Researcher: Which surface does the nanobody cover on this target, a GTP-binding protein from Asgard archaea?

Modeller: Mainly the helix near its C terminus and the neighbouring strands and loops, a mix of charged and hydrophobic side chains. Every binding verdict here comes from a predicted interface, so structures and outcomes alike are computed, not measured.

Researcher: The target sequence is MSVFGTVKIVLLGDSATGKTTLKRSFMGLHLEEVYMSTLGVDLASHKHVDEDIEITFQIWDLGGQTEYKKLRKKQYVGSEGGLLVFDKSRPETFASLSNWLNEVNSSLKNRIPVYILGNKDDLMEEQQNMLLDTQARSFLNENKGRYEYLDLIDYYSTCALTGSNVNDAFLDLGRIIMRKKSDAMKI

The starting nanobody is QVQLVESGGGLVQAGGSLRLSCAASRRTSGIYAMAWFRQAPGKEREFVAKIYWRSGYTTYGDSVKGRFTISRDKGKNTVYLQMDSLKPEDTAVYYCAASTGIFVTRLEEDWDYWGQGTQVTVSS

The predicted pose of the binder on its target:
């Protein structure tokens, strides 16, 4: 009756964009209100169960600083999906998105789905929030099909501290990965 | 072969409410999820909300979150969209959709069956 599986996903993006807080929010863990940089790699396992599906998420929270690039590239191998995070309050993190896509694409051998997350939407005025969402959707659309190993699927505006759209982003990604596995088994 | 029939559209003043209904022509045993999309003149279809039939798990588009509620009645093979705090920008044709795949997203191409649409017009 239920569909079950394990998915390996990577969190990508500049330091202090909230990747670790997003992961902890999805896992239902206590959140600090101060965003901190991740040192190296932080691996977590989280099982989501509902009447439709049971998915075990293996979440690789990769440190965003340049000194961790070699470590990050090792973890991209075998990744089945990605969440690429920018901070809506810090324009330079949005400008970095192409670099992250290039880095992960260059390390892959198989195509994976990627979602873009505009995090910290609680720090933005409503009209600035809407403008950034438009810019992020334009970026997504302009880059679809541009990468041999990345399927840019969709964009979510998130707030890790309140949990806004966090579950939707992780679960939609997980379901796409599971769909891909299910389709491959029908051959 | 699932036929979807929307109802409940109409004209309403800004700040008002409407409830849309979408009835499926057969039992939903082969349907895993249902959704609402909308399309304003000259725009692409926009995701509004989805609901997984068995679990009841829901997802909403950013522009309607907090104002709209999707629900279902399994006994009537019907999905509803309660629309509160309506704004002129909510004016669109609202389409019901259903999928036979359990792994659907907010993307239009994931949905197998579509209704004919019902017009919602919000006046200022």
């Amino acid at each position: 009756m239920s569909v079950f599986g394990t998915v390996k996903i990577v969190l990508l993006g500049d330091s202090a964009t909230g990747k670790t807080t997003l992961k902890r929010s999805f896992m239902g863990l206590h959140l600090e209100e101060v965003y901190m940089s991740t040192l190296g790699v932080d691996l977590a396992s989280h099982k989501h169960v509902d009447e439709d599906i049971e998915i075990t998420f293996q979440i690789w929270d990769l440190g965003g600083q340049t000194e961790y690039k070699k470590l990050r590239k090792k973890q991209y191998v075998g990744s089945e999906g990605g969440l690429l995070v920018f901070d809506k309050s810090r324009p330079e993190t949005f400008a970095s998105l192409s670099n992250w896509l290039n880095e992960v694409n260059s390390s892959l051998k198989n195509r994976i789905p990627v979602y873009i997350l505009g995090n910290k939407d609680d720090l933005m005025e409503e009209q600035q929030n809407m403008l950034l969402d438009t810019q992020a959707r334009s970026f997504l659309n302009e880059n679809k099909g541009r990468y041999e190993y990345l399927d840019l699927i969709d964009y979510y505006s998130t707030c890790a501290l309140t949990g806004s759209n966090v579950n939707d982003a992780f679960l939609d990604l997980g379901r796409i990965i599971m769909r891909k596995k299910s389709d491959a088994m029908k051959i | 072969q699932v036929q979807l029939v929307e109802s409940g559209g109409g004209l309403v003043q800004a700040g008002g409410s409407l409830r849309l209904s979408c009835a499926a022509s057969r039992r939903t045993s082969g349907i895993y999820a249902m959704a609402w999309f909308r399309q304003a003149p000259g725009k692409e279809r926009e995701f509004v909300a989805k609901i997984y039939w068995r679990s009841g798990y829901t997802t909403y588009g950013d522009s309607v979150k907090g104002r709209f509620t999707i629900s279902r009645d399994k006994g009537k093979n019907t999905v509803y969209l309660q629309m509160d705090s309506l704004k002129p920008e909510d004016t669109a044709v609202y389409y019901c959709a259903a999928s036979t795949g359990i792994f659907v997203t907010r993307l239009e191409e994931d949905w197998d069956y579509w209704g004919q649409g019902t017009q919602v017009t919000v006046s200022s």

Numbering is sequential along each chain, without an antibody scheme. Each candidate is made from the parent, the best design so far, and compared with it. What do V104L and L107V do in CDR3?

Modeller: Predicted affinity falls sharply. Binder Val104 only grazes target Asp172 and Arg179, and Leu107 grazes target Ile153. The candidate has no reliable pose, and such light contacts don't explain why. The starting design remains the parent.

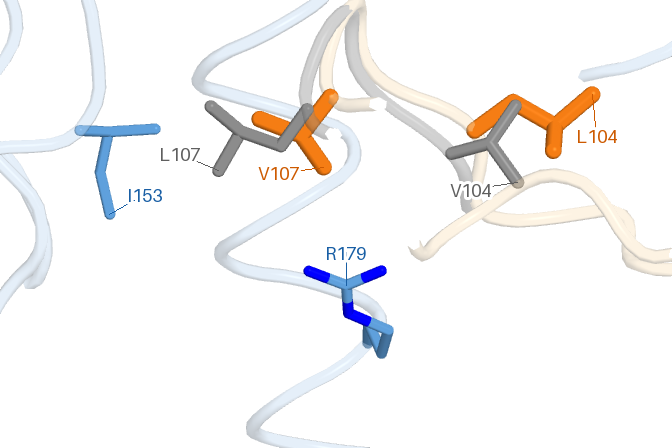
V104L and L107V near target Ile153 and Arg179, with old side chains gray, new ones orange and target residues blue. Here and below, any dashes link polar atoms that lie close in one sampled model; the text goes by what most predictions agree on, which may be fewer bonds.

Researcher: What about S55N in CDR2 with R106K in CDR3?

Modeller: They are predicted to be very harmful, leaving no dependable pose. In the parent, Ser55 hydrogen-bonds to target Asp52, while Arg106 pairs with target Asp154, bonds to the Tyr155 backbone and rests against Tyr156. Lysine keeps the charge but lacks arginine's flat, hydrogen-bonding head, which may matter, though either edit could be responsible.

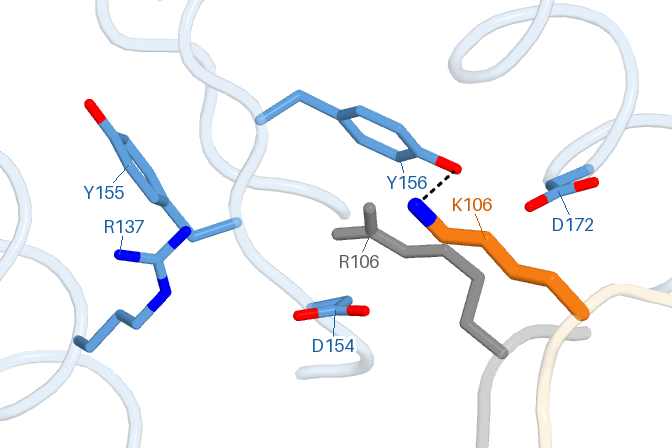
R106K beside target Asp154, Tyr155 and Tyr156.

Researcher: And F103W with R106L, both in CDR3?

Modeller: This is a far poorer predicted binder, again without a settled pose. The parent's Phe103 nestles among target Val3, Ile53, Arg175, Met178 and Arg179. Tryptophan may be too bulky there, and leucine at 106 cannot make arginine's polar bonds.

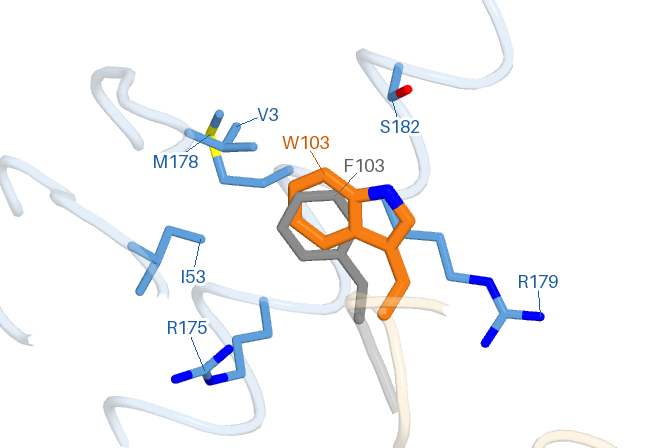
F103W among target Val3, Ile53, Arg175, Met178 and Arg179.

Researcher: How do K50R and Y57I fare in CDR2?

Modeller: Together they are predicted to be harmless, with no gain, so the parent stays. Binder Arg50 keeps lysine's salt bridge to target Asp172 but sits near the like-charged Arg175. Ile57 gives up tyrosine's hydrogen bond to target Asp168 and its packing on Leu171. Binder Thr59 now bonds to Asp168, perhaps compensating.

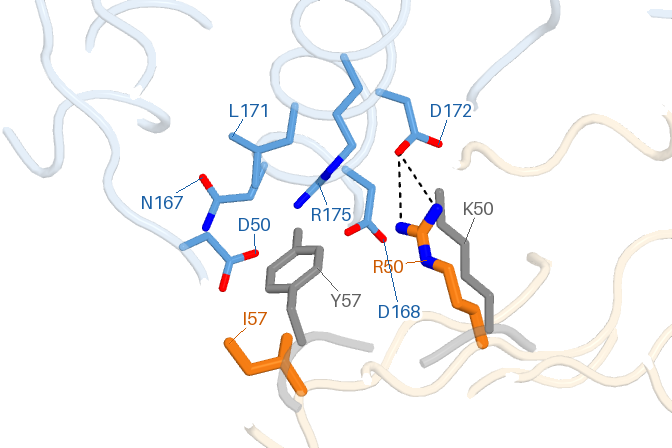
K50R and Y57I near target Asp168, Leu171, Asp172 and Arg175.

Researcher: What happens with Y52F and Y57E in the same loop?

Modeller: The pair is predicted to strengthen binding, and both edits enter the parent. Phe52 loses tyrosine's hydrogen bond to target Arg175 but still lies against it. Glu57 trades the Asp168 and Leu171 contacts for a salt bridge to that arginine. The new charge pair plausibly outweighs having target Asp50 nearby, although neither edit is tested alone.

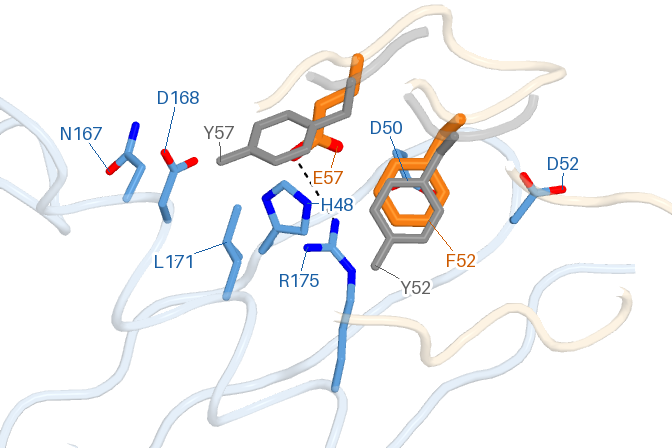
Y52F and Y57E near target Asp50, Asp168, Leu171 and Arg175.

Researcher: What does V104L do by itself?

Modeller: Predicted affinity is about level, and the edit is not kept. Leucine, like valine, merely brushes target Asp172 and Arg175, so its extra carbon apparently finds little to grip. That casts some suspicion on L107V, or the combination, in the first candidate, though the parent differs.

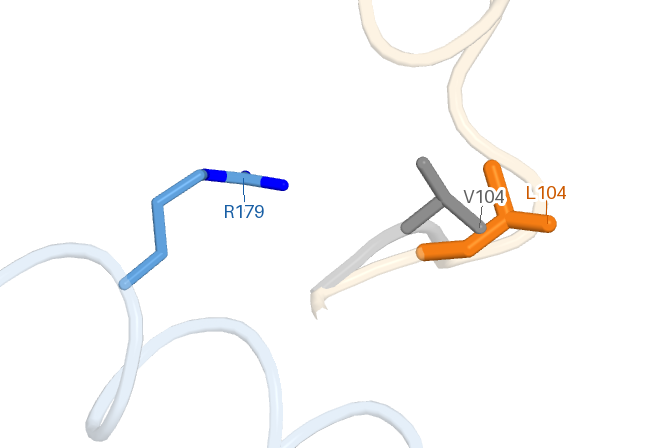
V104L beside target Arg179.

Researcher: And R54N in CDR2?

Modeller: It is predicted to leave binding much as it is. Arg54 forms salt bridges with target Glu51 and Asp52; asparagine still lies against both and hydrogen-bonds to Asp52. A neutral polar group seems sufficient beside this acidic loop, but the parent retains arginine.

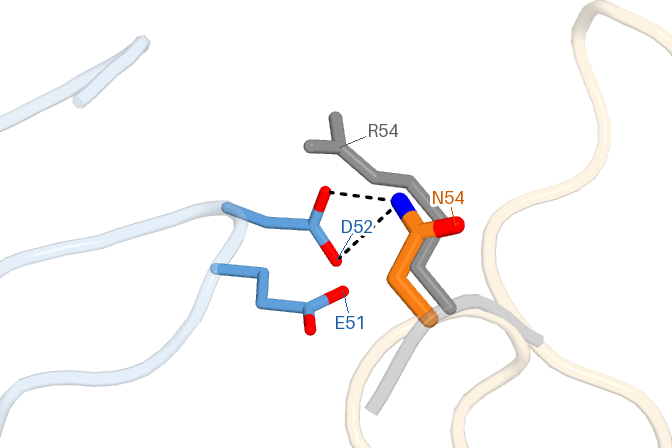
R54N beside target Glu51 and Asp52.

Researcher: How about F103L with T105S in CDR3?

Modeller: They are predicted to weaken binding severely, and no trustworthy pose emerges. Leucine replaces the ring lodged between target Ile53 and Met178, while serine removes a methyl from Thr105, which sits against target Asp172 and Ile176. Lost packing at either site could account for it.

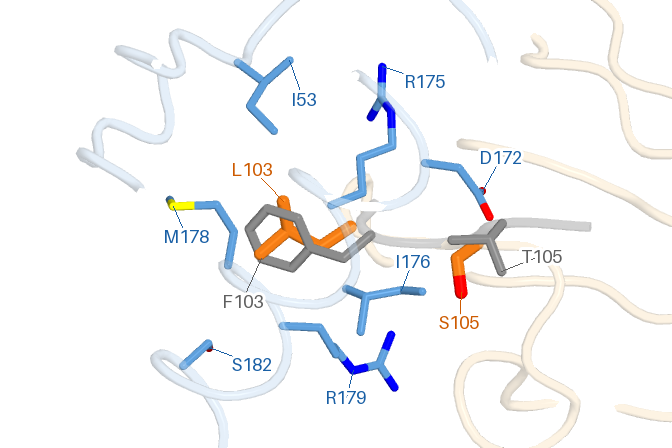
F103L and T105S near target Ile53, Asp172, Ile176 and Met178.

Researcher: What comes of S55R in CDR2 and D110P in CDR3?

Modeller: Predicted affinity falls steeply, with the pose left uncertain. Ser55 only skims target Glu51 in this parent, whereas Asp110 forms a salt bridge with target Arg179. Proline cannot make that bridge and may distort the loop; a long arginine at 55 might also crowd the interface.

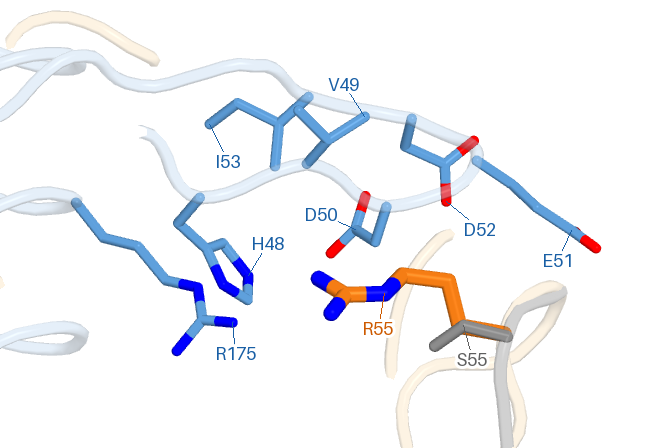
S55R, with the variant laid onto the earlier design's pose, near target Asp50, Glu51 and Asp52.

Researcher: What does G101S do in CDR3?

Modeller: It makes a far better predicted binder and is carried forward. Neither glycine nor serine holds a lasting contact with the target. Neighbouring Ile102 gains a backbone hydrogen bond to target Arg175, but that also appears with R54N without benefit, so contacts don't explain the gain. Serine may restrict the loop to a shape that suits binding.

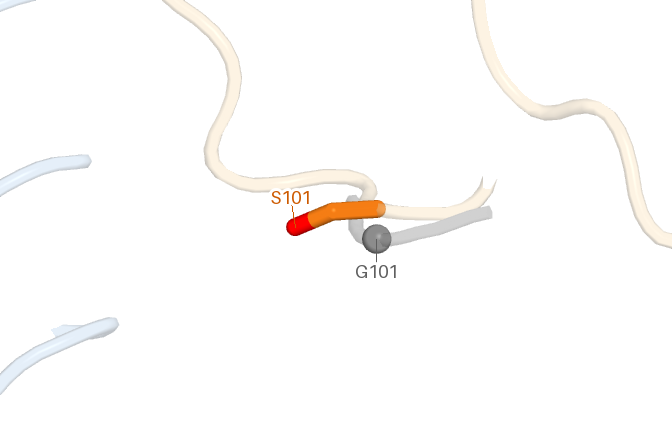
G101S, with no target residue close enough to be drawn.

Researcher: And T59G in CDR2 with L107F in CDR3?

Modeller: That combination is predicted to be very harmful. Glycine loses Thr59's hydrogen bond and packing with target Asp168, while Phe107 meets target Ile153 and Asp154 just as leucine does. The missing bond is the visible loss, though the larger ring may also fit badly. New framework salt bridges bring no rescue.

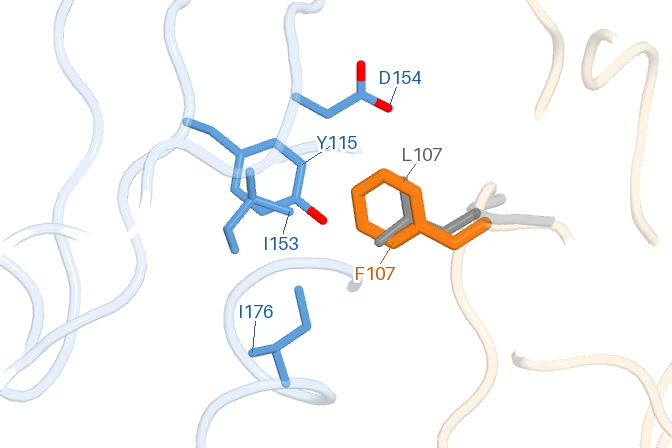
L107F beside target Tyr115, Ile153, Asp154 and Ile176.

Researcher: What about E57R together with V104L?

Modeller: The candidate is a poorer predicted binder. Arg57 forms salt bridges with target Asp50 and Glu51, but faces Arg175 with a like charge where glutamate paired with it. Leu104 remains peripheral and was neutral on an earlier parent, so the charge reversal is the likelier cause.

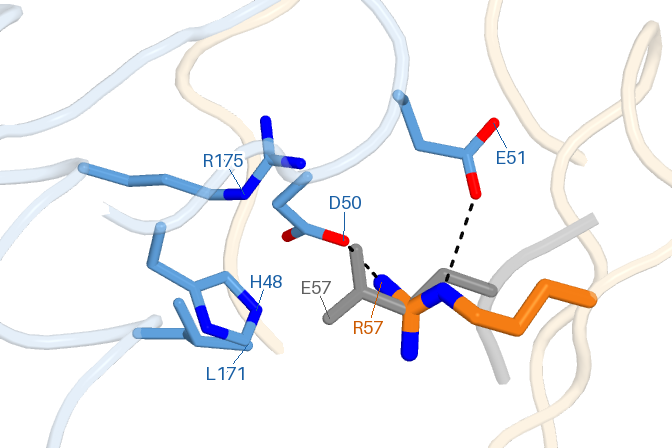
E57R near target Asp50, Glu51 and Arg175.

Researcher: How do Y32K in CDR1 and T59S in CDR2 turn out?

Modeller: They are predicted to be helpful, and both join the parent. Tyr32 hardly reaches target Asp52, and lysine makes no lasting contact. Ser59 sheds threonine's packing on target Asp168 but keeps the hydrogen bond. Binder Arg106 gains a salt bridge to Asp168 and a hydrogen bond to target Asn165. The smaller serine may make room for this, but the credit cannot be divided.

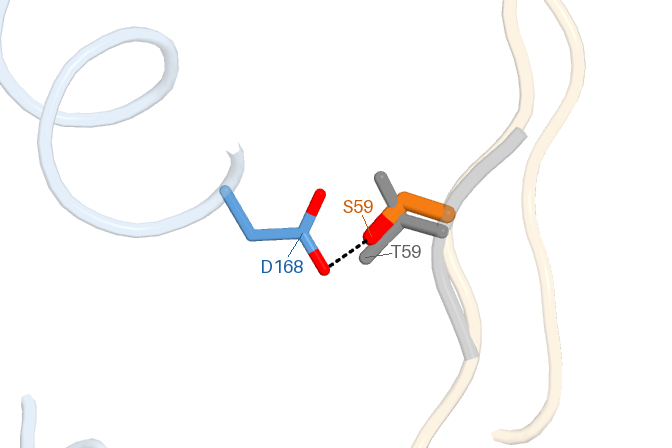
T59S beside target Asp168.

Researcher: What is the effect of S55T with D110E?

Modeller: Predicted affinity falls, so the parent stands. Thr55 adds target Glu51 to serine's contact with Asp50. Glu110 still touches target Arg179 but loses aspartate's salt bridge, suggesting that reach matters as well as charge, though threonine may share the blame.

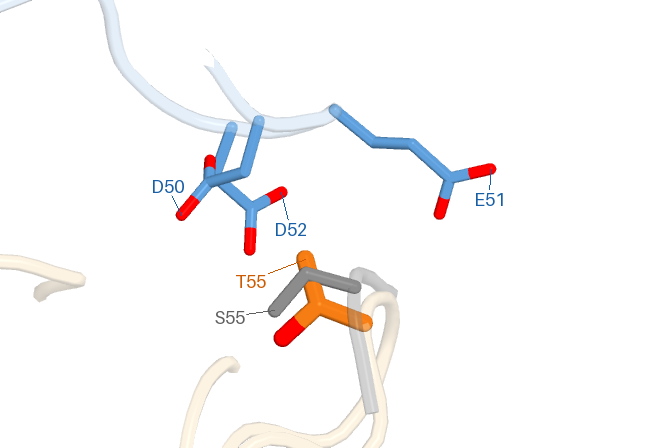
S55T beside target Asp50, Glu51 and Asp52.

Researcher: And E57L with T105D?

Modeller: These are predicted to weaken binding greatly. Leu57 loses the salt bridge to target Arg175 and makes only glancing contacts. Asp105 loses threonine's packing on target Ile176 and brings a negative charge against Asp172. Binder Phe103 also slips off target Ile53. Both edits look unsuitable, and their shares are unknown.

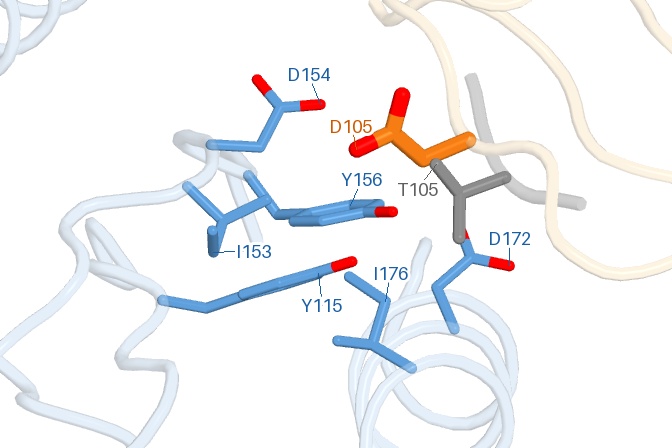
T105D near target Tyr156, Asp172 and Ile176.

Researcher: What does S59G do alone?

Modeller: It is predicted to be harmful. Glycine has no hydroxyl to bond with target Asp168, and binder Arg106 leaves Asp168 and Asn165 for Asp154, near the like-charged Arg137. This single edit points to the hydroxyl's value and suggests that making room is not enough.

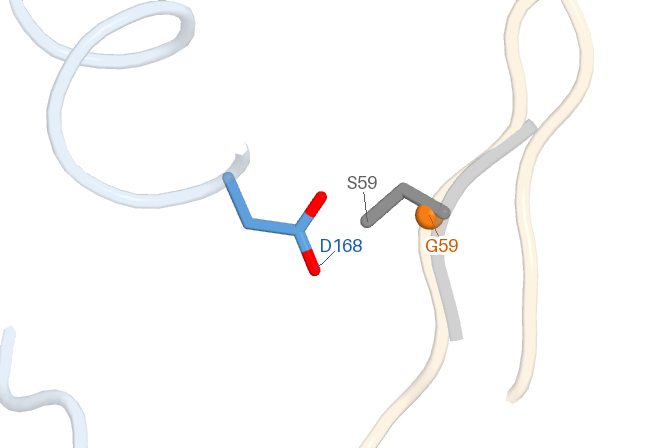
S59G beside target Asp168.

Researcher: What about S59I with F103G?

Modeller: The result is a much poorer predicted binder. Ile59 touches target Asp168 without the hydrogen bond. Gly103 keeps the backbone bond to target Arg179 but loses all the ring's packing, from Val3 and Ile53 to Met178 and Ser182. That emptied site probably costs heavily, although position 59 also loses its hydroxyl.

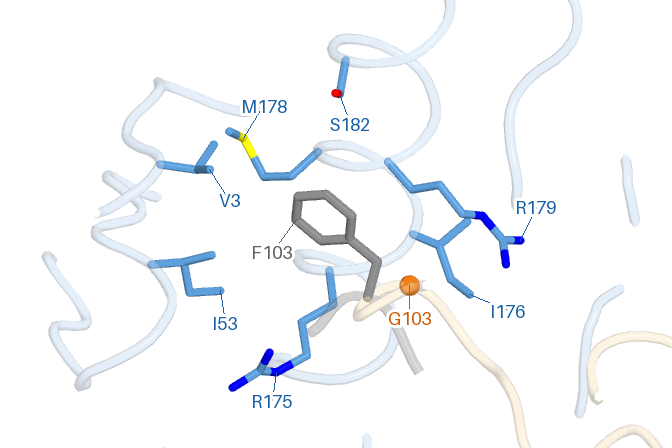
F103G among target Val3, Ile53, Met178, Arg179 and Ser182.

Researcher: Which design is best overall?

Modeller: The one carrying Y32K, Y52F, Y57E, T59S and G101S, a far better predicted binder than the start, with a confidently modelled interface.

Its sequence is QVQLVESGGGLVQAGGSLRLSCAASRRTSGIKAMAWFRQAPGKEREFVAKIFWRSGETSYGDSVKGRFTISRDKGKNTVYLQMDSLKPEDTAVYYCAASTSIFVTRLEEDWDYWGQGTQVTVSS

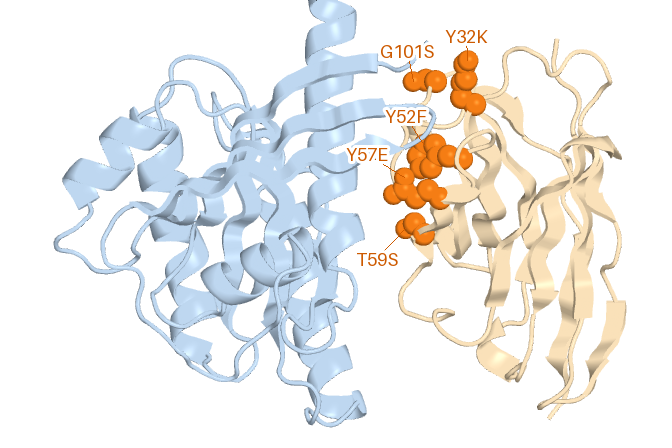
The whole final complex, with the target pale blue, the binder pale orange and side chains that differ from the start as orange spheres.

Researcher: So what does this target want from a binder?

Modeller: The predictions favor a hydrophobic CDR3 patch surrounded by matched polar partners. Binder Phe103 fills the site around target Val3, Ile53 and Met178, with Ile102 alongside, while Thr105 covers target Ile176 and Leu107 meets Ile153. Serine is favored over glycine at binder position 101, possibly for loop shape.

Along the target's helix, they favor a positive side chain at binder position 50 for Asp172, Phe52 and Glu57 for Arg175, and the short Asp110 for Arg179. Target Asp168 suits a small hydroxyl at binder position 59, together with Arg106. Binder positions 54 and 104 tolerate the modest changes tried.

The predictions argue against glycine at 59, a positive charge at 57, an acid at 105, and replacing Phe103, Arg106 or Asp110. Only the warning about glycine rests on an isolated edit; the others come from pairs and are less certain.